The site on Slackia ribosome maturation factor RimM posed a problem of mixed chemistry. A binder had to cover a nonpolar stretch of valine, prolines and leucine while accommodating the arginines, acidic side chains and exposed backbone around it. Every structure described here was computed, and every gain, loss or tie in binding was likewise an estimate rather than a measurement.

Target sequence: MTRRWADVAELIATQGLKGRLVARSVRGLPFLLHEGLTVHFVPPTLDGPRTASVRSVQHLGSQEYAVQFSGVSKRDTAELLTGSHCLVARADLPDDFEDIVRSSAEYLSGFLVVDEVLGDIGTISDVREMPAQDLLVVTAPGGEVLVPFVEDFIVEFDDAERVLYMDLPDGLVDPGVLDESSEKEDA

Starting minibinder, 65 residues: SPENLSPAVIEHFKVSIRFLAGEEDDVEALQERIIQATKKMTPKERKFIRENKSNPEKLEPYLYQ

Here is the predicted structure of the unmutated complex.
Amino acid sequence: MTRRWADVAELIATQGLKGRLVARSVRGLPFLLHEGLTVHFVPPTLDGPRTASVRSVQHLGSQEYAVQFSGVSKRDTAELLTGSHCLVARADLPDDFEDIVRSSAEYLSGFLVVDEVLGDIGTISDVREMPAQDLLVVTAPGGEVLVPFVEDFIVEFDDAERVLYMDLPDGLVDPGVLDESSEKEDA
Amino acid sequence: SPENLSPAVIEHFKVSIRFLAGEEDDVEALQERIIQATKKMTPKERKFIRENKSNPEKLEPYLYQ
């Protein structure tokens, strides 16, 4: 079911004296805060705004962004908000928000891929962006397997259990790479 | 000390943890509940909230009695 609200960022530190906050996306999301977006702080604080609009965003490197919020113009106000999360109404996020979440390499890393015919394939370790299609990098007992990340092969995401159910074409995955035996031959 | 959390502090963290864990709730109503709980806190309890809100999961054993 579509949720009405999304947690999209955590406020982790203040920056400077003018009330900017260092924000980081949560759960491997891309950074979704942009100028004009309304956010709700959870938990709120007594002496600061409960709700604000994003006035500016500056990429600081890696996963961190400096954000100026309406009503947060001083460091002491910003300090009250460190540790809080930015919640955004689903209606204010891109129409494809769920697809954005599910296409992130950080989000997908650790998901178990299960094929309808072959069963357990392995665990996603990375996503390789390619011109025609993205590829899941899946670690199987017999080695690395590259699985096209395309809608036609996706049966279901189980986000809670971190399982991706797929219906892969015959021959895409060599069954020999899925050796269930733990016994090893000499390297 | 987390062993002696007041009802107001417990309410604050329980609501925040459940919401951030993906449980659906009305954000504005949740914010109001947290604010009302915070108003009942001493300055020491409010300091405790500030120091622990980034890692509330460490408090889970003390929240459910």
């Amino acid at each position: 079911m579509t949720r009405r609200w999304a947690d999209v960022a955590e406020l982790i530190a203040t920056q400077g004296l003018k009330g900017r906050l260092v924000a980081r996306s949560v759960r491997g999301l891309p950074f979704l805060l942009h100028e004009g977006l309304t956010v709700h702080f959870v938990p709120p604080t007594l002496d600061g705004p409960r709700t604000a609009s994003v006035r500016s965003v500056q990429h600081l490197g890696s996963q961190e962004y400096a954000v100026q919020f309406s009503g947060v113009s001083k460091r002491d106000t910003a300090e009250l908000l460190t540790g809080s999360h930015c919640l955004v109404a689903r209606a204010d996020l891109p129409d494809d928000f769920e697809d954005i979440v599910r296409s992130s390499a950080e989000y997908l890393s650790g998901f178990l891929v299960v094929d309808e015919v072959l069963g357990d394939i392995g665990t996603i370790s990375d996503v390789r962006e390619m011109p025609a299609q993205d590829l899941l990098v899946v670690t199987a007992p017999g080695g690395e397997v590259l699985v096209p990340f395309v809608e036609d092969f996706i049966v279901e995401f189980d986000d809670a259990e971190r399982v991706l159910y797929m219906d892969l074409p015959d021959g895409l995955v060599d069954p020999g790479v899925l050796d269930e035996s733990s016994e090893k031959e000499d390297a | 000390s987390p062993e002696n959390l007041s009802p107001a502090v417990i309410e604050h963290f329980k609501v925040s943890i459940r919401f951030l864990a993906g449980e659906e709730d009305d954000v504005e109503a949740l914010q109001e509940r947290i604010i009302q709980a915070t108003k009942k806190m001493t300055p020491k309890e409010r300091k405790f909230i500030r120091e622990n809100k980034s890692n509330p999961e460490k408090l889970e054993p003390y929240l459910y009695q």

At the start, the binder's first helix met the target's Asp7, Pro43, His85 and Leu87, while its second lay along the segment from His40 to Arg50. Each mutant was compared with the parent, meaning the best design up to that point.

With F19E, the binder was expected to bind about as tightly as the parent, which stayed in place. Phe19, in the first helix, had rested against the target's Leu87, whereas glutamate found no lasting partner. That aromatic contact apparently contributed little on balance.

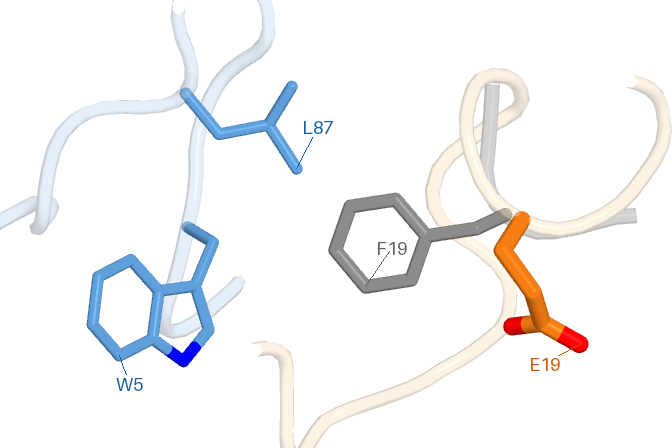
F19E beside the target's Trp5 and Leu87, with the old side chain gray, the new one orange and target residues blue. Only one of the repeated predictions is pictured each time, with dashes for its possible hydrogen bonds; a bond that most other predictions lack is treated as absent in the text.

As a result of L20D, predicted affinity was neither gained nor lost, and leucine stayed. Aspartate gave up this first-helix position's packing against the target's Asp7 and His85 and put a negative charge near Asp7. A new backbone hydrogen bond with the target's Arg3 may have offset those costs.

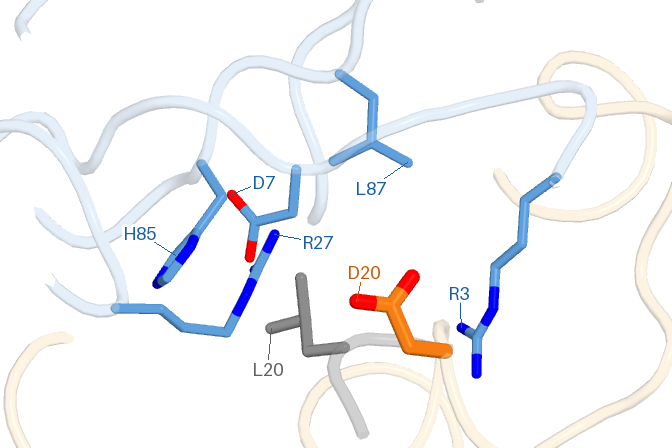
L20D with the target's Arg3, Asp7 and His85.

Modelled binding by the I49T mutant surpassed that of the parent, and the swap was carried forward. Neither isoleucine nor the smaller, more polar threonine at this third-helix position made sustained contact with RimM, so the contacts did not explain the gain.

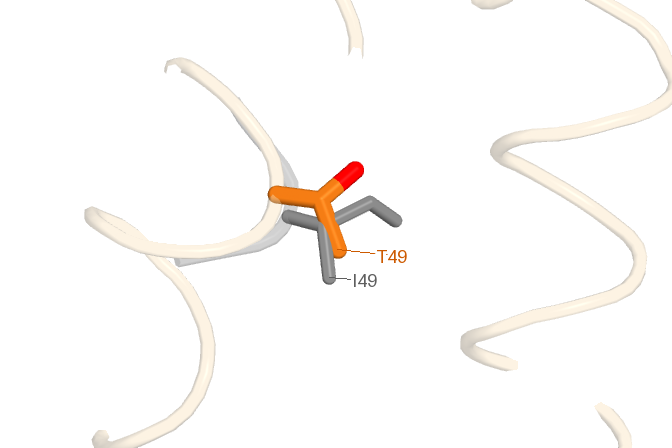
I49T, with no target residue near enough to be drawn.

Per the model, I35R probably lowered affinity by a wide margin. Ile35, in the second helix, had nestled against the target's Pro44, Thr45, Leu46 and Arg50. Arginine kept only Leu46 and Arg50 and set its positive charge beside the latter. Lost packing and repulsion were the likely causes, although contacts also shifted elsewhere, with the binder's Phe19 replacing Leu30 on the target's Val42.

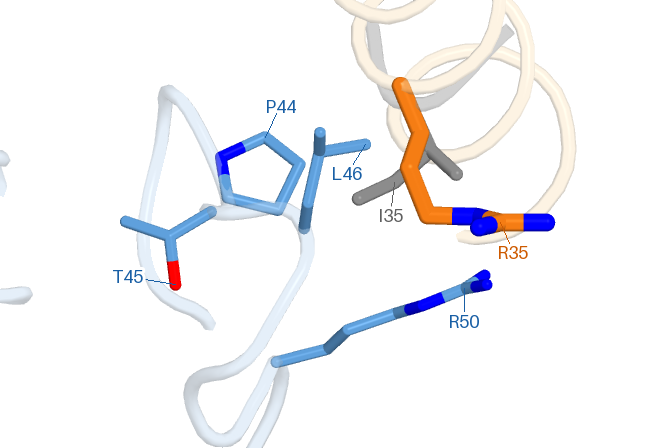
I35R with the target's Pro44, Thr45, Leu46 and Arg50.

The binder bearing K39R was predicted to stick about as well as the parent, and lysine stayed. Lys39, in the second helix, had leaned on the target's Leu46. Arginine lost that contact and approached the target's like-charged Arg50, at no evident cost.

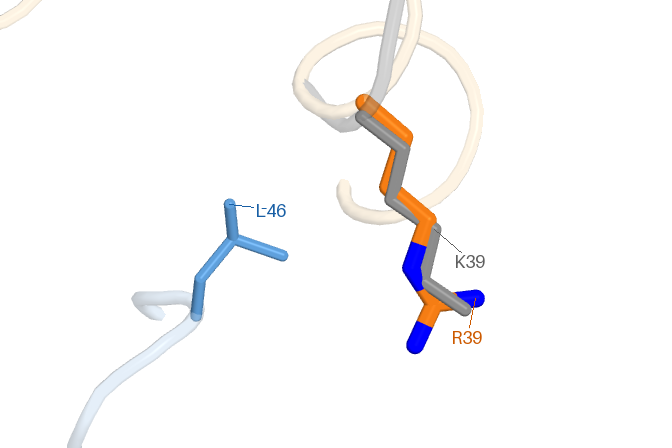
K39R beside the target's Leu46.

With L30M, the binder was expected to bind more tightly, and this mutant became the parent. Leu30, in the second helix, had touched the target's Val42, yet methionine had no stable target contact. Instead, the binder's Phe19 and Leu20 reached Val42, and its Ser54 met the target's Gly83. The flexible methionine may have let these residues settle closer.

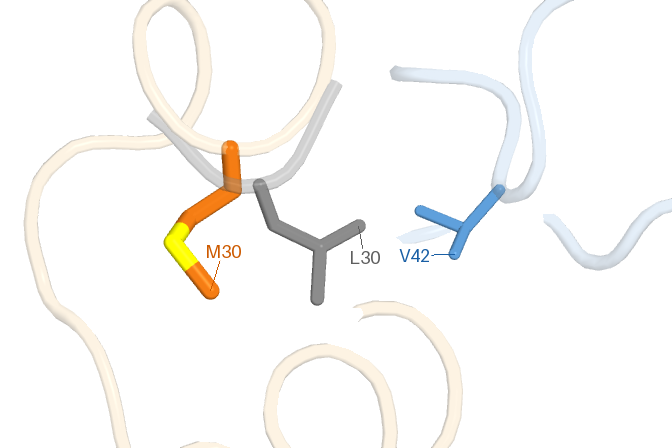
L30M beside the target's Val42.

As a result of A21L, computed affinity was lost. Ala21, in the first helix, had only grazed the target's Arg3, and leucine made a backbone hydrogen bond with it. The added bond did not account for the decline, though a bulky nonpolar group may have been a poor neighbor for arginine.

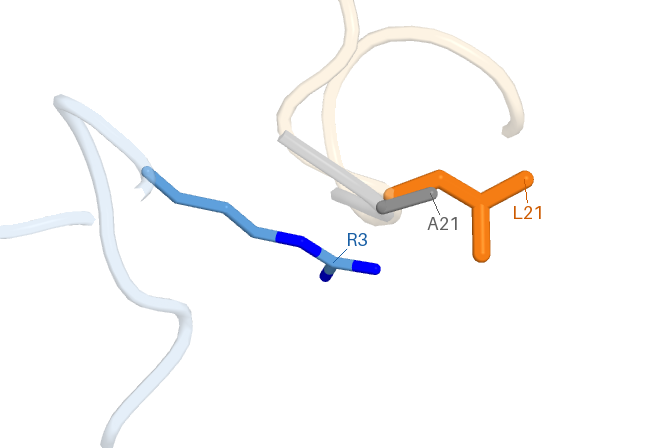
A21L beside the target's Arg3.

Predicted binding by the D25Q mutant trailed that of the parent. Asp25, in the loop after the first helix, had lain against the target's Arg4, forming a salt bridge with it and a backbone hydrogen bond with Trp5. Neutral glutamine merely brushed Trp5, suggesting that the charge had helped anchor this loop.

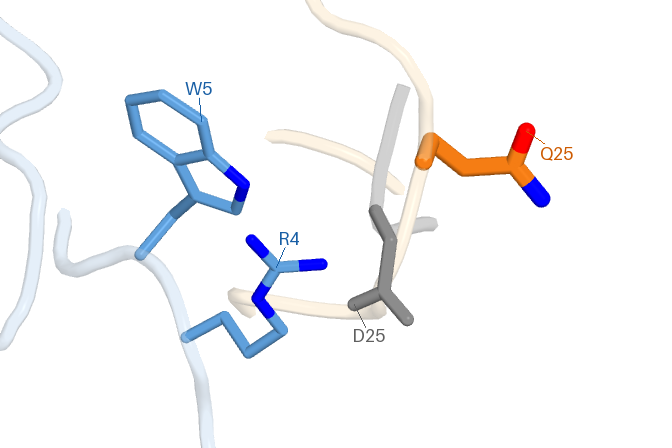
D25Q with the target's Arg4 and Trp5.

Per the model, I35T probably lowered affinity. Threonine hydrogen-bonded to the target's Arg50 but gave up isoleucine's hold on Pro44, Thr45 and Leu46. Among other shifts, the binder's His12 left the target's Pro43. The polar bond seemed a poor trade for nonpolar coverage of that loop.

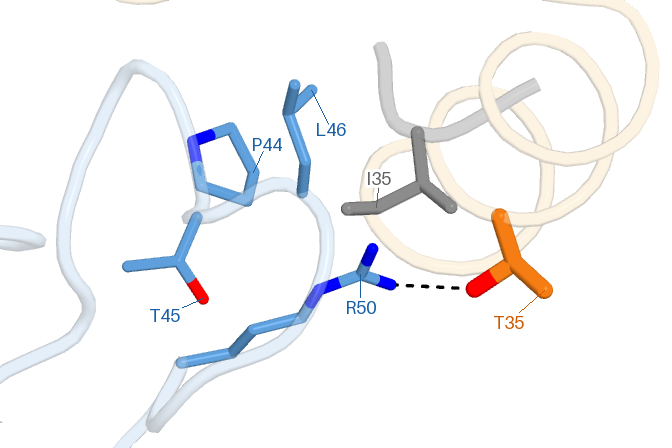
I35T with the target's Pro44, Thr45, Leu46 and Arg50.

The binder bearing S16D was predicted to stick less well than the parent. Serine and aspartate at this first-helix position both just skimmed the target's Val42 and Pro43, but in the mutant the binder's Leu20 lost its packing on Asp7 and Val42 of RimM. A carboxylate is costly to shield from water and may have unsettled this nonpolar patch.

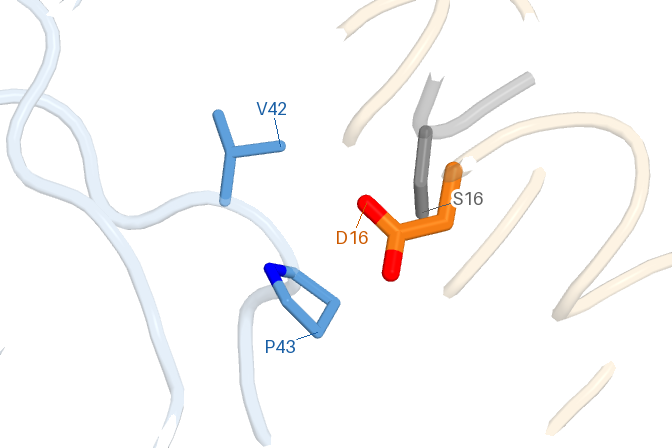
S16D with the target's Val42 and Pro43.

With I35V, the binder was expected to bind about as tightly, and isoleucine stayed. Valine kept the target's Pro44 and Leu46, lost Thr45 and touched Arg50. Since valine and threonine are similar in shape, their different outcomes pointed to nonpolar character as the main requirement here.

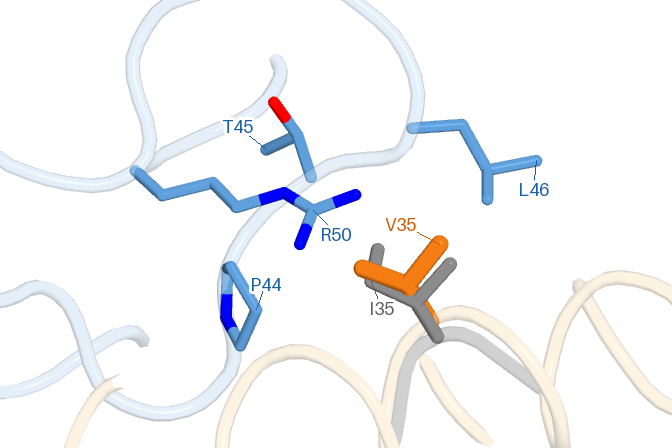
I35V with the target's Pro44, Thr45, Leu46 and Arg50.

As a result of L20H, predicted affinity fell. Leucine had covered the target's Asp7, Val42 and His85, while histidine scarcely reached Asp7, and the binder's Ser54 lost its backbone hydrogen bond with His85. Aspartate may have been tolerated earlier because it gained a bond in return, and because Leu20 in that parent had no Val42 contact to lose.

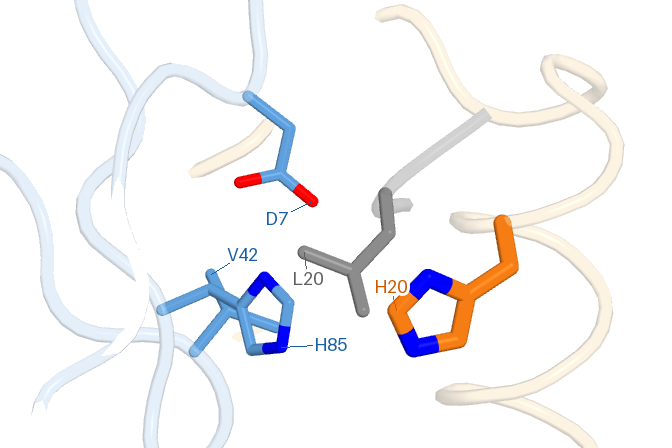
L20H with the target's Asp7, Val42 and His85.

Computed binding by the F19L mutant surpassed that of the parent, and the swap was kept. Phenylalanine had spanned the target's Val42 and Leu87. Leucine held Val42 alone, while the binder's Val27 took over Leu87. The smaller side chain plausibly made room for both helices to share this surface.

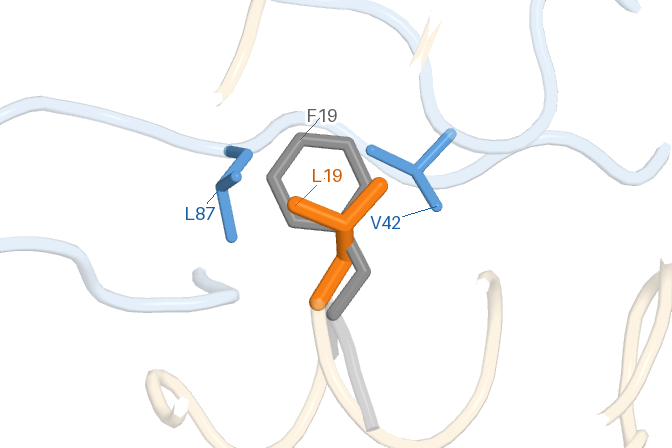
F19L with the target's Val42 and Leu87.

Per the model, L19Y probably lowered affinity. Tyrosine still met the target's Val42, but the binder's Val27 and Ile35 came away from the target's Leu87 and Arg50, respectively. This fitted the idea that an aromatic ring here crowded Val27.

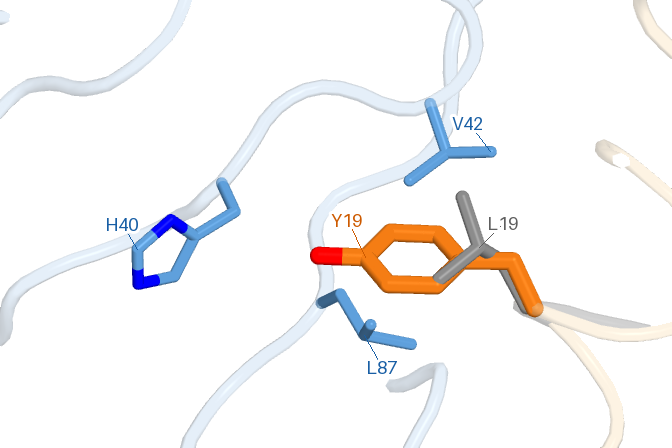
L19Y with the target's His40, Val42 and Leu87.

The binder bearing E32Q was predicted to stick about as well as the parent, and glutamate stayed. Its salt bridge from the second helix to the target's Arg50 became a hydrogen bond, and the binder's Ile35 lost touch with that arginine. A neutral polar partner apparently sufficed.

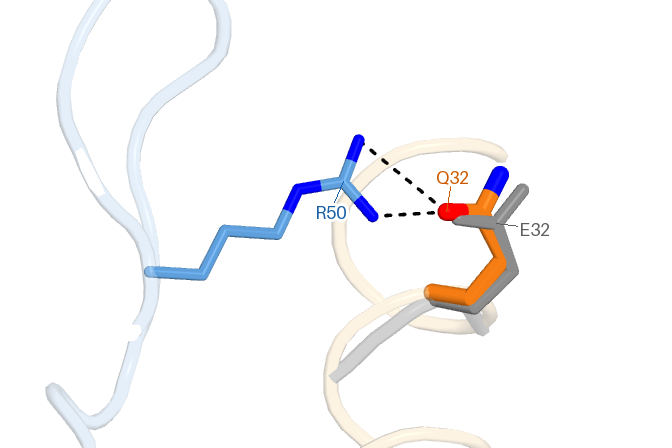
E32Q beside the target's Arg50.

With S54Q, the binder was expected to bind about as tightly, and serine stayed. Glutamine preserved this loop position's contact with the target's Gly83 and its backbone hydrogen bond with His85, adding packing and a hydrogen bond with Glu10. The new interactions may only have repaid the cost of ordering and desolvating a longer side chain.

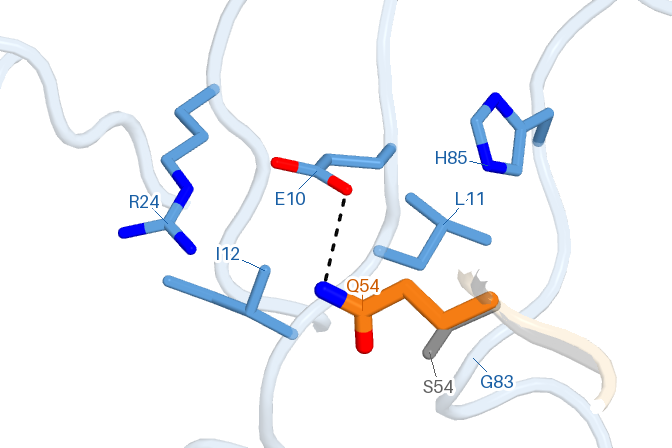
S54Q with the target's Glu10, Gly83 and His85.

As a result of K39R, now made in the updated parent, modelled affinity was again neither gained nor lost, and the swap was left out. This time arginine retained lysine's contact with the target's Leu46. It still sat near the target's Arg50, from which the binder's Ile35 separated.

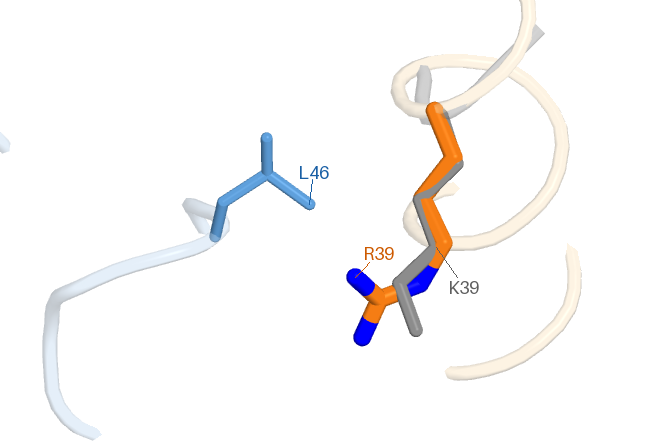
K39R with the target's Leu46.

The best design of the series carried F19L+L30M+I49T. It was predicted to bind far better than the start, with a confidently modelled interface.

Final sequence: SPENLSPAVIEHFKVSIRLLAGEEDDVEAMQERIIQATKKMTPKERKFTRENKSNPEKLEPYLYQ

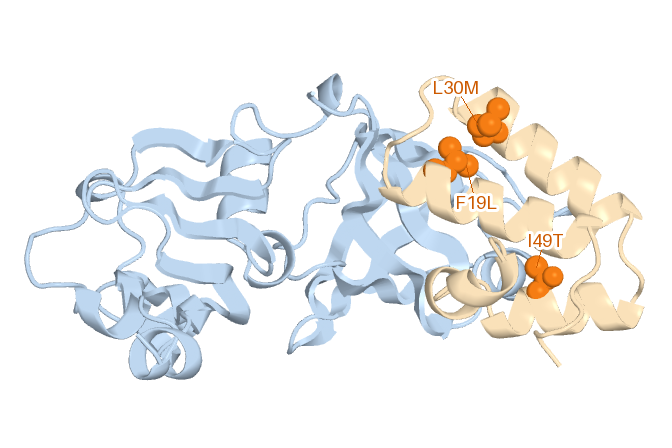
The final complex, with the target pale blue, the binder pale orange and the side chains of F19L+L30M+I49T as orange spheres.

Overall, the predictions favored nonpolar coverage of the target from Val42 to Leu46. On the binder, that meant isoleucine or valine at 35, leucine rather than an aromatic at 19, and leucine at 20. Met30 and Thr49 were also favored, though neither steadily touched RimM. Among the binder's salt bridges, Asp25 appeared to need its charge, whereas Glu32 could become glutamine, and positions 39 and 54 tolerated the swaps tried. The binder's His12, Val27, Ile34 and Thr38 supplied further packing, and its Gln31 and Lys53 hydrogen-bonded to target backbone, but none of these was varied. The predictions disfavored aspartate at binder position 16, histidine at 20, leucine at 21 and a polar side chain at 35, above all an arginine beside the target's Arg50.